Designing a minibinder for a nucleotidyltransferase domain-containing protein

The target is a nucleotidyltransferase domain-containing protein from an Anaerolineae bacterium.

Target sequence: MDRKAIEARRHAYRAALQAELGRLQRVLREVGAQEVYLFGSASRGEDRYGSDLDLLVVLESDLPFVERLALLYRQLLPRVEVDILAYTPAEFARLRESNPLVRRACQEGVRLL

Starting binder: MEEYSDEEIEEIQELWLKYLRELAKELAKGEVKSIEEKIELAIEYFDKFVEEAKERIKERRKQ

A model of the two together, with the target as the first chain:
Amino acid sequence: MDRKAIEARRHAYRAALQAELGRLQRVLREVGAQEVYLFGSASRGEDRYGSDLDLLVVLESDLPFVERLALLYRQLLPRVEVDILAYTPAEFARLRESNPLVRRACQEGVRLL
Amino acid sequence: MEEYSDEEIEEIQELWLKYLRELAKELAKGEVKSIEEKIELAIEYFDKFVEEAKERIKERRKQ
């Protein structure tokens, strides 16, 4: 595969990621997300060692953390590899100081909502 | 509603990411799967995640 073919594939893949990110944002707004942060490898444009998109979602929920994660993923049905974490506003406010992943999302992430 | 400590949330979130990574690996194997097949596989992985997460928290709280 020559260099132009490789670059064309990378362009198409990035376009697919952008389209999927747009779709995910629409669904997240519909389910009531108050804040959404994009972080991880997608925010840096590097080779994957995990998901292509890392999303931290802040939304009100009556579900415990464990069940909340599973339900949200099912509602979104990501079409690319996505890491999704969902916290209530109270949890987010508390965890941004102590939780390394939440702190990293706040410091390095791009707020999408 | 069950409340988790900050330390429990940290453990659960890492386990969740592990399961998402394992699901992604399984989805990448072999032929392209239908939407229905992807949903069924995800449900299987999520059920395992919930079971393991609750067992880990139960064990942590014994100490």
């Amino acid at each position: 595969m020559d260099r132009k073919a490789i670059e064309a594939r990378r362009h198409a893949y990035r376009a697919a990621l952008q389209a999927e990110l747009g779709r995910l944002q629409r669904v997240l707004r519909e389910v009531g997300a108050q804040e959404v942060y994009l972080f991880g490898s997608a925010s840096r444009g590097e080779d994957r060692y995990g998901s292509d998109l890392d999303l931290l979602v802040v939304l009100e929920s009556d579900l415990p953390f464990v069940e909340r994660l599973a339900l949200l993923y099912r509602q979104l049905l990501p079409r690319v590899e996505v890491d999704i974490l969902a916290y209530t506003p109270a949890e987010f406010a508390r965890l941004r100081e102590s939780n390394p992943l939440v702190r990293r999302a706040c410091q390095e992430g791009v707020r999408l909502l | 509603m069950e409340e988790y400590s900050d330390e429990e949330i940290e453990e659960i979130q890492e386990l969740w990411l592990k399961y998402l990574r394992e699901l992604a690996k399984e989805l990448a194997k072999g032929e392209v799967k239908s939407i229905e097949e992807k949903i069924e596989l995800a449900i299987e992985y999520f059920d395992k995640f919930v079971e393991e997460a609750k067992e880990r928290i139960k064990e942590r709280r014994k100490q």

All structures and binding outcomes here are predictions from a modeled interface, not measurements.

1. What do E10L and A24K do to the starting binder, our first template? In its first helix, Glu10 grazes target Asn99 and Pro100, and Ala24 rests against target Glu81. Prediction: The mutant underperforms in silico. Leu10 stays peripheral, while Lys24 keeps the Glu81 contact and adds a salt bridge to target Asp83. These contacts do not explain the decline.

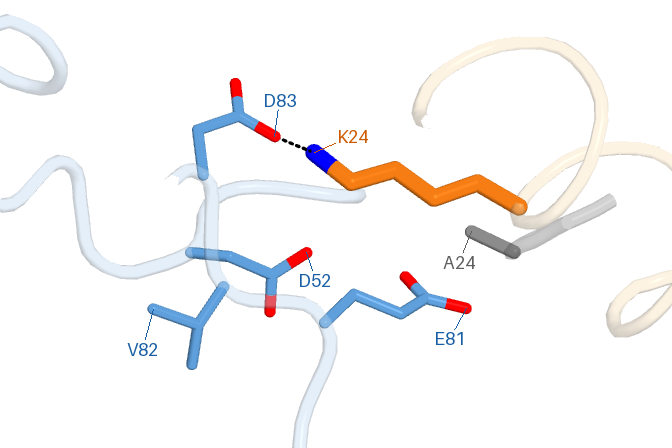
A24K beside target Glu81 and Asp83, with the old side chain gray, the new one orange and target residues blue. Throughout, dashed lines are the polar contacts of just the one model drawn; only those that persist from model to model count as bonds in the text.

2. How does E10Q fare with Q13Y? Both sit in the first helix, where Glu10 skims the target and Gln13 touches target Phe65 and hydrogen-bonds to Tyr87 and Asn99. Prediction: By the model, binding is far less likely. No reliable pose emerges. A tyrosine ring may be too bulky for the glutamine's site, though neither swap is tested alone.

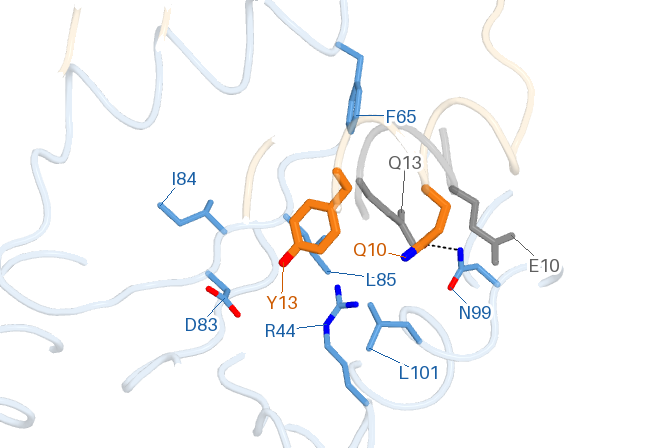
Q13Y and E10Q with target Phe65, Asn99 and Leu101.

3. What follows from L20A and V50L? First-helix Leu20 lies against target Tyr73 and Asp83, and second-helix Val50 against target Val66. Prediction: This mutant badly underperforms in silico. The binder shifts, Ala20 only brushes Asp83, and Leu50 meets target Ala70 instead. Binder Trp16 loses target Leu69 and Ala70, so shrinking one side chain while enlarging another may unseat the helices.

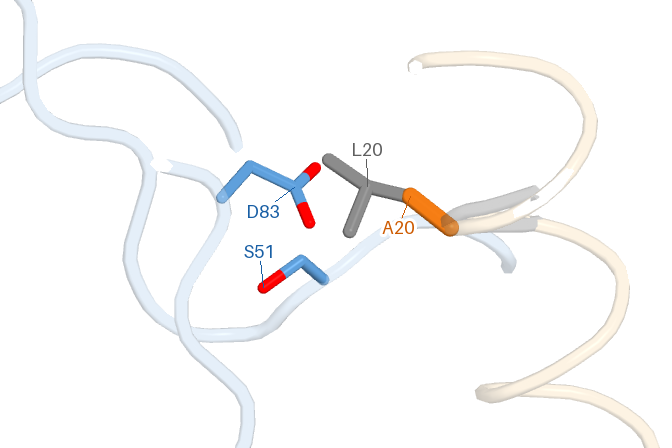
L20A near target Ser51 and Asp83, with the old binder overlaid on the new pose.

4. What about I9K, W16F and A42V? In the first helix, Ile9 touches target Phe65 and Leu95, while Trp16 covers target Leu69, Ala70 and Tyr73 and hydrogen-bonds to the Ile84 backbone. Second-helix Ala42 has no steady partner. Prediction: The mutant is less likely to bind, by the model. The pose shifts, and Lys9 pairs with target Glu91 but approaches the positive Arg94. Phe16 lacks the hydrogen bond, and Val42 reaches target Tyr73 and Leu77. The shift may be the cost, but no single swap can be blamed.

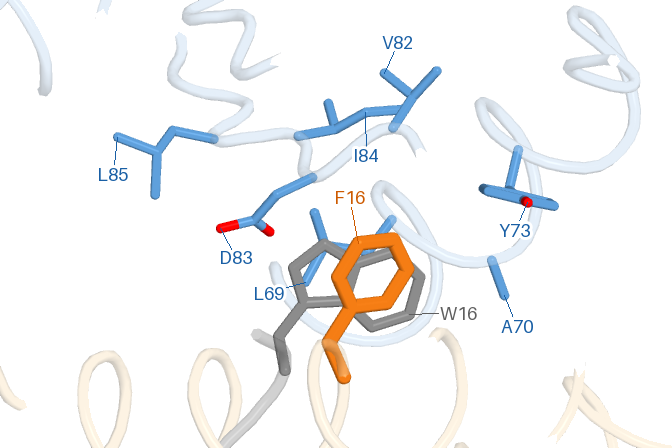
W16F among target Leu69, Ala70, Tyr73 and Ile84.

5. How do I12Y and A53I affect the fit? First-helix Ile12 touches target Phe65 and Val66, and second-helix Ala53 also meets Val66. Prediction: In silico, the mutant underperforms by a wide margin. Tyr12 keeps its partners, but Ile53 scarcely reaches Val66. Binder Val50 loses Val66, and binder Lys54 loses its salt bridge to target Glu67, suggesting that added bulk pushes the second helix away.

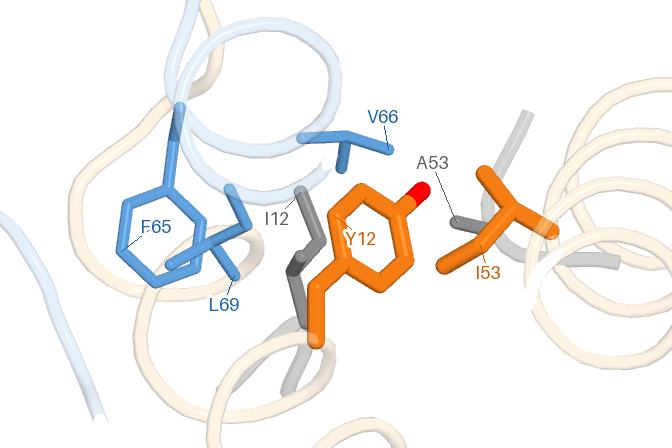
I12Y and A53I around target Phe65, Val66 and Leu69.

6. What happens with D6E, I12F and A53W? Early in the first helix, Asp6 forms a salt bridge with target Arg94 and touches Leu95. Binder Ile12 and Ala53 share target Val66. Prediction: The model makes binding much less likely. It finds no dependable placement, plausibly because the new aromatic rings crowd the space around Val66.

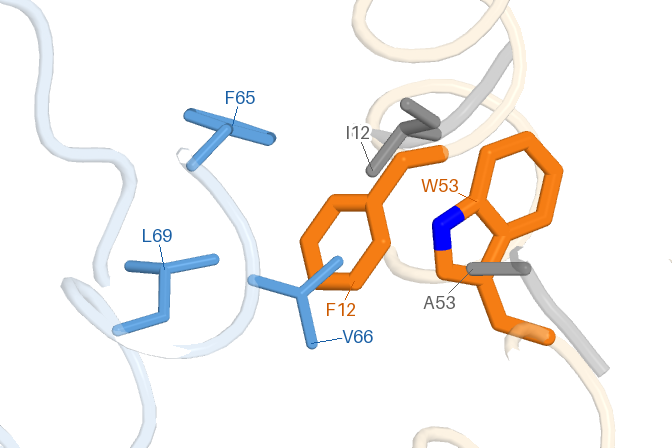
I12F and A53W with target Phe65, Val66 and Leu69.

7. Where do Y4W, Q13M and A24G lead? Tyr4, in the binder's opening loop, lies along target Pro64, Phe65 and Val66. In the first helix, Gln13 bonds to target Tyr87 and Asn99, and Ala24 meets target Glu81. Prediction: The mutant underperforms severely in silico. Without a trustworthy pose, the cause is unclear, although tryptophan adds bulk and glycine tends to weaken helices.

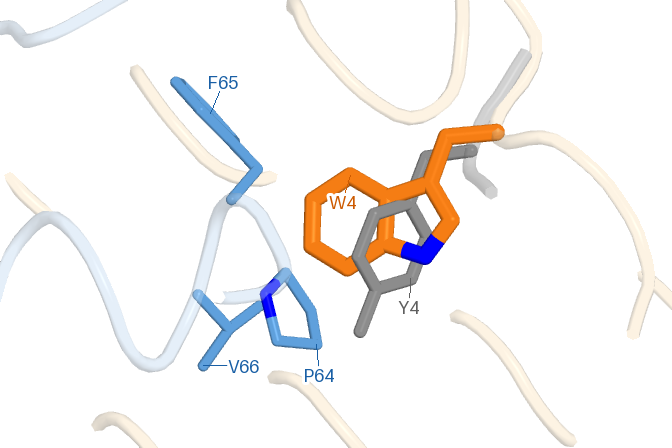
Y4W near target Pro64, Phe65 and Val66, with the mutant overlaid on the template's pose.

8. What is the effect of E10R, I12V and K54L? Binder Glu10 skirts target Asn99 and Pro100, binder Ile12 meets target Phe65 and Val66, and second-helix Lys54 pairs with target Glu67. Prediction: Binding becomes less likely, by the model. Arg10 remains marginal and Val12 keeps its partners. Leucine at 54 cannot form the salt bridge, which may explain the loss.

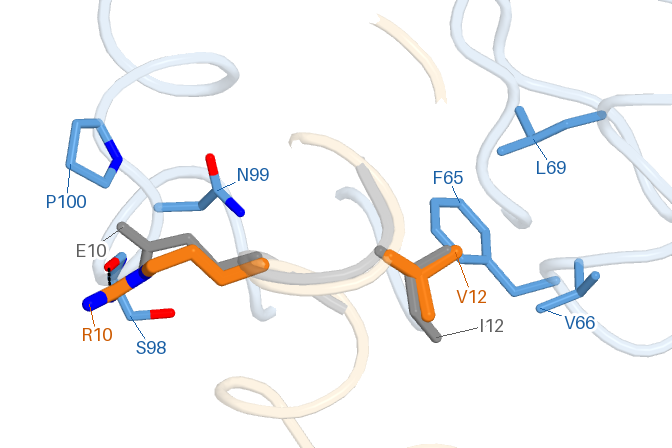
I12V and E10R with target Phe65, Val66, Asn99 and Pro100.

9. How does I12Y fare alongside F46Q? Binder Ile12 touches target Phe65 and Val66, and second-helix Phe46 leans on target Tyr73. Prediction: The pair underperforms in silico. Tyr12 holds the same partners, and Gln46 keeps Tyr73 while hydrogen-bonding to target Arg74. That bond may not repay the loss of a hydrophobic side chain, or Tyr12 may be too large.

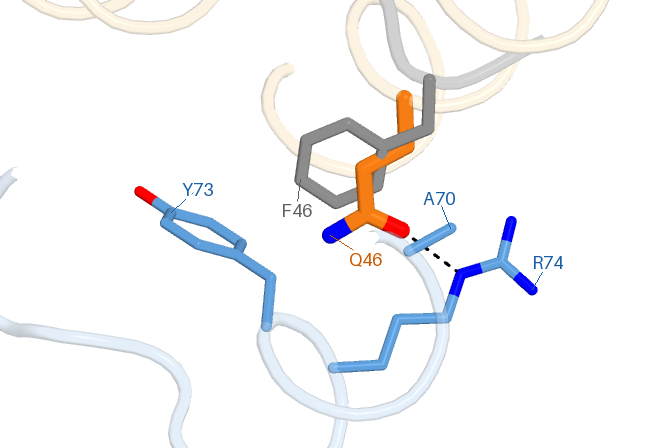
F46Q beside target Ala70, Tyr73 and Arg74.

10. What comes of Q13A and I43A? Binder Gln13 touches target Phe65 and bonds to Tyr87 and Asn99, while second-helix Ile43 rests on target Arg74. Prediction: The mutant is about as likely to bind as the template, by the model. Ala13 keeps only Phe65, and Ala43 has no lasting contact. The glutamine's hydrogen bonds seem dispensable, so the earlier swaps at 13 may have suffered from poor fit or from their companions.

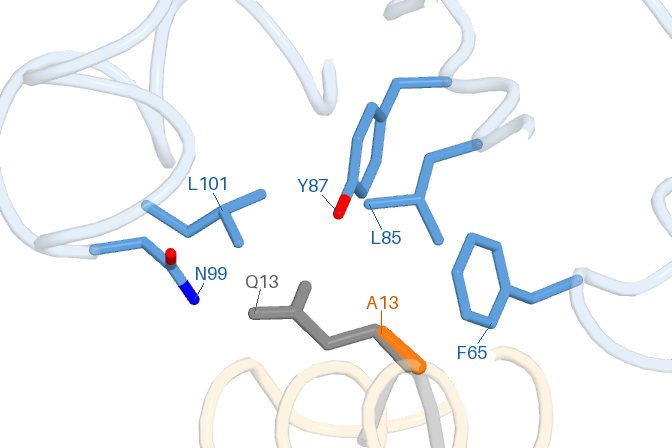
Q13A with target Phe65, Tyr87 and Asn99.

11. How do M1Q, I12L and L20Q compare with the template? At the binder's tip, Met1 grazes target Asp62. Binder Ile12 meets target Phe65 and Val66, and binder Leu20 meets target Tyr73 and Asp83. Prediction: The two designs perform about equally in silico. Gln1 and Gln20 hydrogen-bond to the backbones of target Asp62 and Ile84, respectively, perhaps offsetting position 20's lost Tyr73 contact. Leu12, similar in size to isoleucine, keeps the same partners.

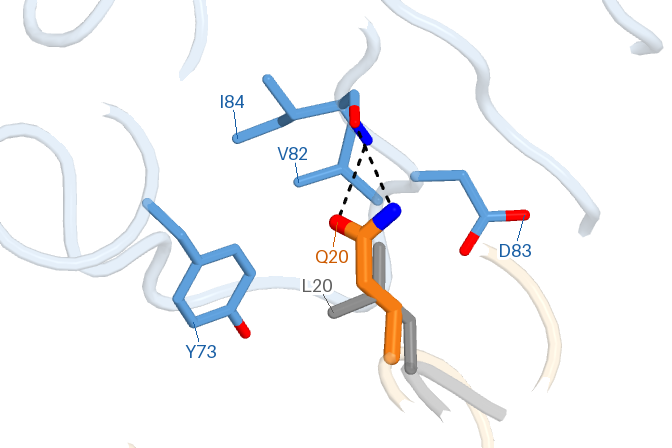
L20Q near target Tyr73, Asp83 and Ile84.

12. What do L27V and I43D bring? First-helix Leu27 has no steady target contact, and second-helix Ile43 lies against target Arg74. Prediction: The mutant outperforms the template in silico and replaces it. Val27 stays off the interface, while Asp43 forms a salt bridge with Arg74, and binder Leu23 gains target Tyr73. Charge pairing is the likeliest reason, since alanine at 43 came with no gain, but Val27 could contribute indirectly.

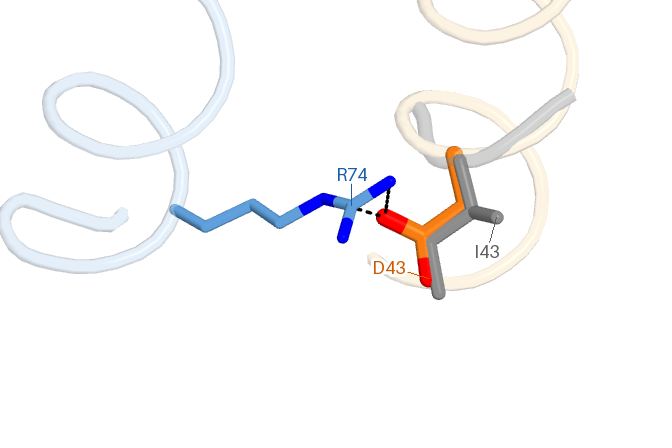
I43D beside target Arg74.

13. What results from W16F, K38R and F46M? Binder Trp16 spans target Leu69, Ala70 and Tyr73 and bonds to the Ile84 backbone. In the second helix, Lys38 brushes target Pro78 and Arg79, and Phe46 touches target Ala70 and Tyr73. Prediction: By the model, this mutant is more likely to bind, and it becomes the template. Phe16 retains only Leu69. Arg38 reaches target Leu77 and hydrogen-bonds to Tyr73 and the Pro78 backbone, while flexible Met46 adds target Arg74. The second helix may supply the gain, as W16F also appeared in a losing mutant.

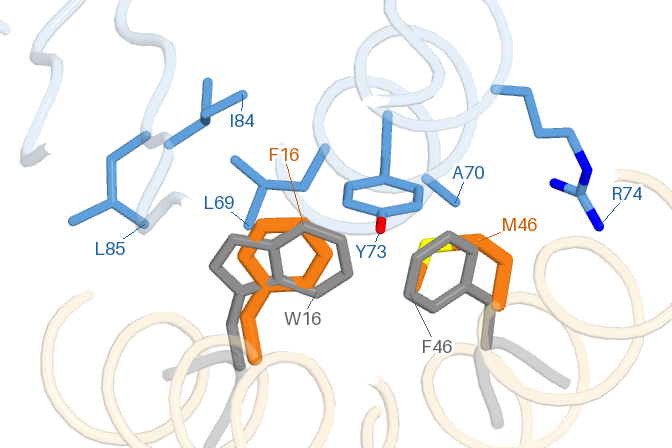
W16F and F46M among target Leu69, Ala70, Tyr73 and Arg74.

14. What do E14L, F16Y and A42R change? In the first helix, Glu14 skims target Leu101 and Phe16 touches target Leu69. Second-helix Ala42 now meets target Tyr73. Prediction: They underperform in silico. Leu14 loses contact, Tyr16 bonds to the backbone at target Leu69 and Ile84, and Arg42 does so at target Leu77 and Pro78. Binder Gln13 and Leu17 both lose target Leu85, so the new bonds may come at the expense of packing.

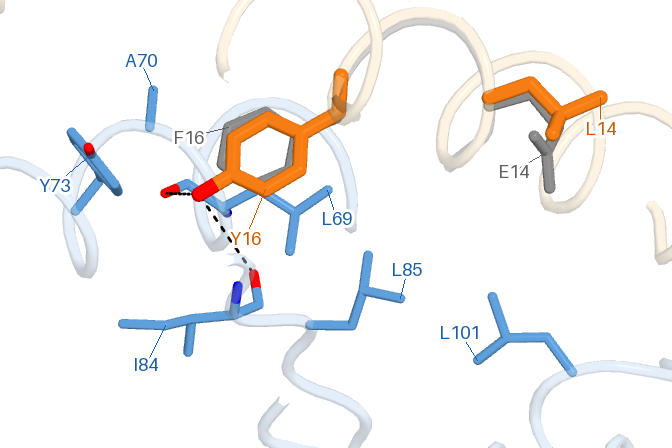
F16Y and E14L with target Leu69, Ile84, Leu85 and Leu101.

15. How does the template respond to I9K, I39E and D47E? Binder Ile9 touches target Phe65 and Leu95. In the second helix, Ile39 meets target Leu77, and Asp47 pairs with target Arg74. Prediction: The modeled likelihood of binding is essentially unchanged. Lys9 keeps Phe65 and forms a salt bridge with target Glu91, though close to Arg94. Glu39 moves to Arg74, and Glu47 disengages. Gains and losses appear to cancel.

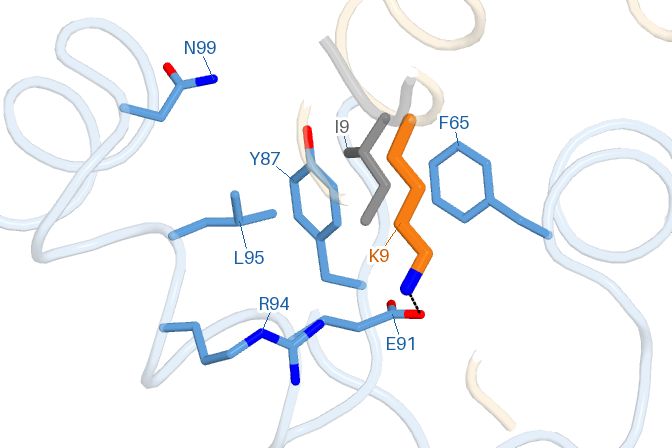
I9K among target Phe65, Glu91, Arg94 and Leu95.

16. What about I9D with E10Q? Binder Ile9 sits against target Phe65 and Leu95, and binder Glu10 now rests on target Pro100. Prediction: The mutant is far less likely to bind, by the model. Asp9 hardly reaches Phe65, Gln10 loses contact, and binder Asp6 loses its salt bridge to target Arg94. Aspartate probably suits this hydrophobic patch poorly, lacking the long nonpolar stem that lysine offers.

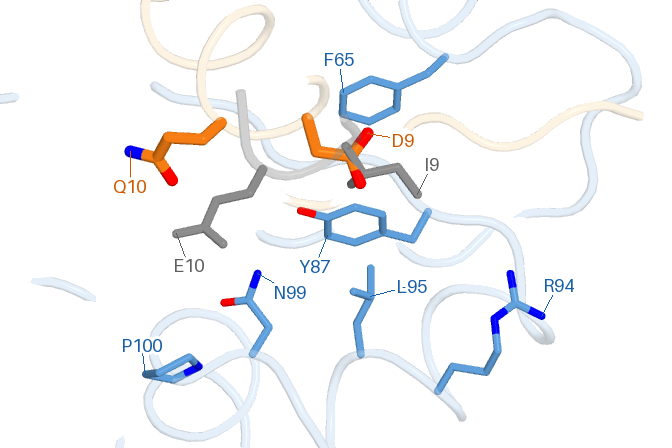
I9D and E10Q near target Phe65, Arg94, Leu95 and Pro100.

17. How do E2M, A53E and K54Q fare? Glu2, in the opening loop, touches target Pro64. In the second helix, Ala53 meets target Val66 and Lys54 pairs with target Glu67. Prediction: In silico, the mutant underperforms. Met2 has no stable partner, Glu53 stays on Val66, and Gln54 merely grazes Glu67. As with leucine at 54, the missing salt bridge is a plausible cause.

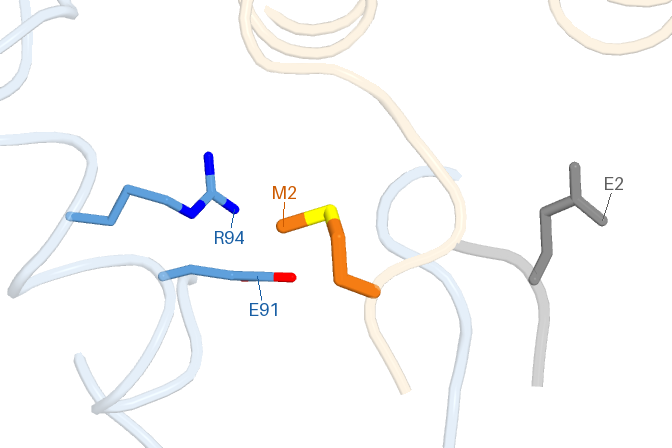
E2M with target Glu91 and Arg94, the old binder overlaid on the new pose.

18. What follows from E10Q, F16L and R38N? Binder Glu10 touches target Pro100, and binder Phe16 target Leu69. Binder Arg38 engages target Tyr73, Leu77 and Pro78. Prediction: The model rates binding as less likely. Gln10 only skims target Asn99, and Leu16 keeps Leu69. Asn38 makes no steady contact, suggesting it is too short to replace arginine.

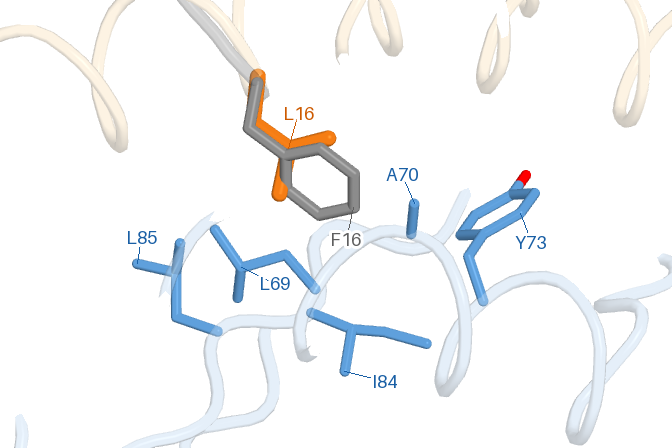
F16L near target Leu69, Ala70 and Tyr73.

19. What is the effect of D6E, R21G and I35M? In the first helix, Asp6 pairs with target Arg94 and touches Leu95, and Arg21 brushes target Glu81 and Asp83. Second-helix Ile35 grazes target Leu77. Prediction: The mutant roughly matches the template in silico. Glu6 keeps Leu95 and trades the salt bridge for a hydrogen bond to target Ser98, apparently an even exchange. Gly21 and Met35 remain peripheral.

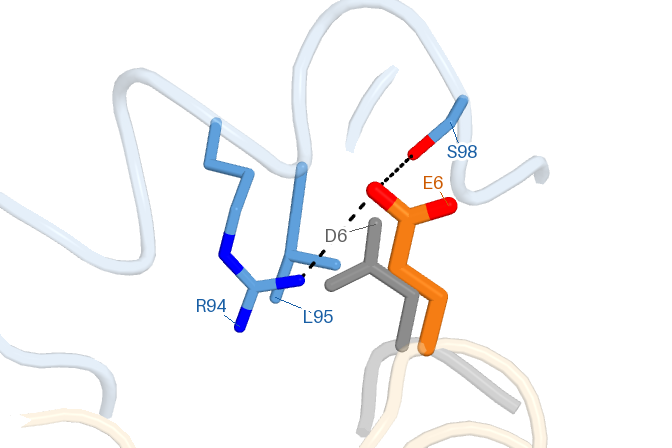
D6E beside target Arg94, Leu95 and Ser98.

The best design is mutant 13, which carries L27V, I43D, W16F, K38R and F46M. It far outperforms the starting binder in silico, with a confidently predicted interface.

Final binder: MEEYSDEEIEEIQELFLKYLRELAKEVAKGEVKSIEERIELADEYMDKFVEEAKERIKERRKQ

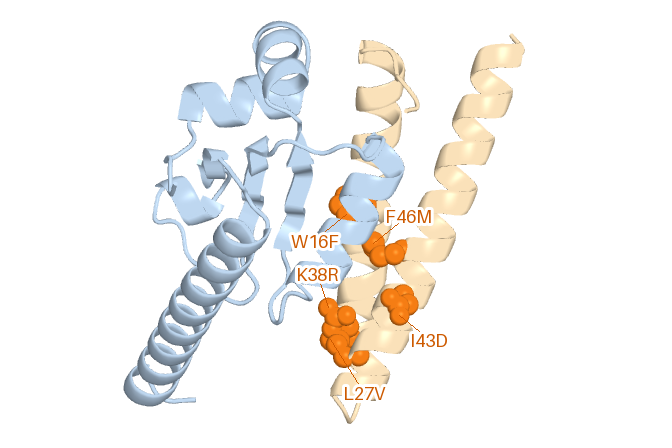
The final complex, with the target pale blue, the binder pale orange and side chains that differ from the start as orange spheres.

The predictions favor a hydrophobic core against target Phe65, Val66, Leu69 and Tyr73, although every inference here comes from combined swaps. On the binder, that means Tyr4, a side chain with nonpolar reach at 9, isoleucine or leucine at 12, phenylalanine at 16, leucine or glutamine at 20, methionine at 46, and compact Val50 and Ala53. Around that core, they favor Asp43 against target Arg74, Lys54 against target Glu67, and a long Arg38 reaching target Tyr73 and the Pro78 backbone.

They disfavor aromatic rings at binder positions 12 and 13, extra bulk at 53, aspartate at 9, alanine at 20 and an uncharged residue at 54. Every mutant that replaces binder Glu10 also loses ground, so it is safest kept. Added hydrogen bonds and salt bridges seem to help only when the surrounding packing survives.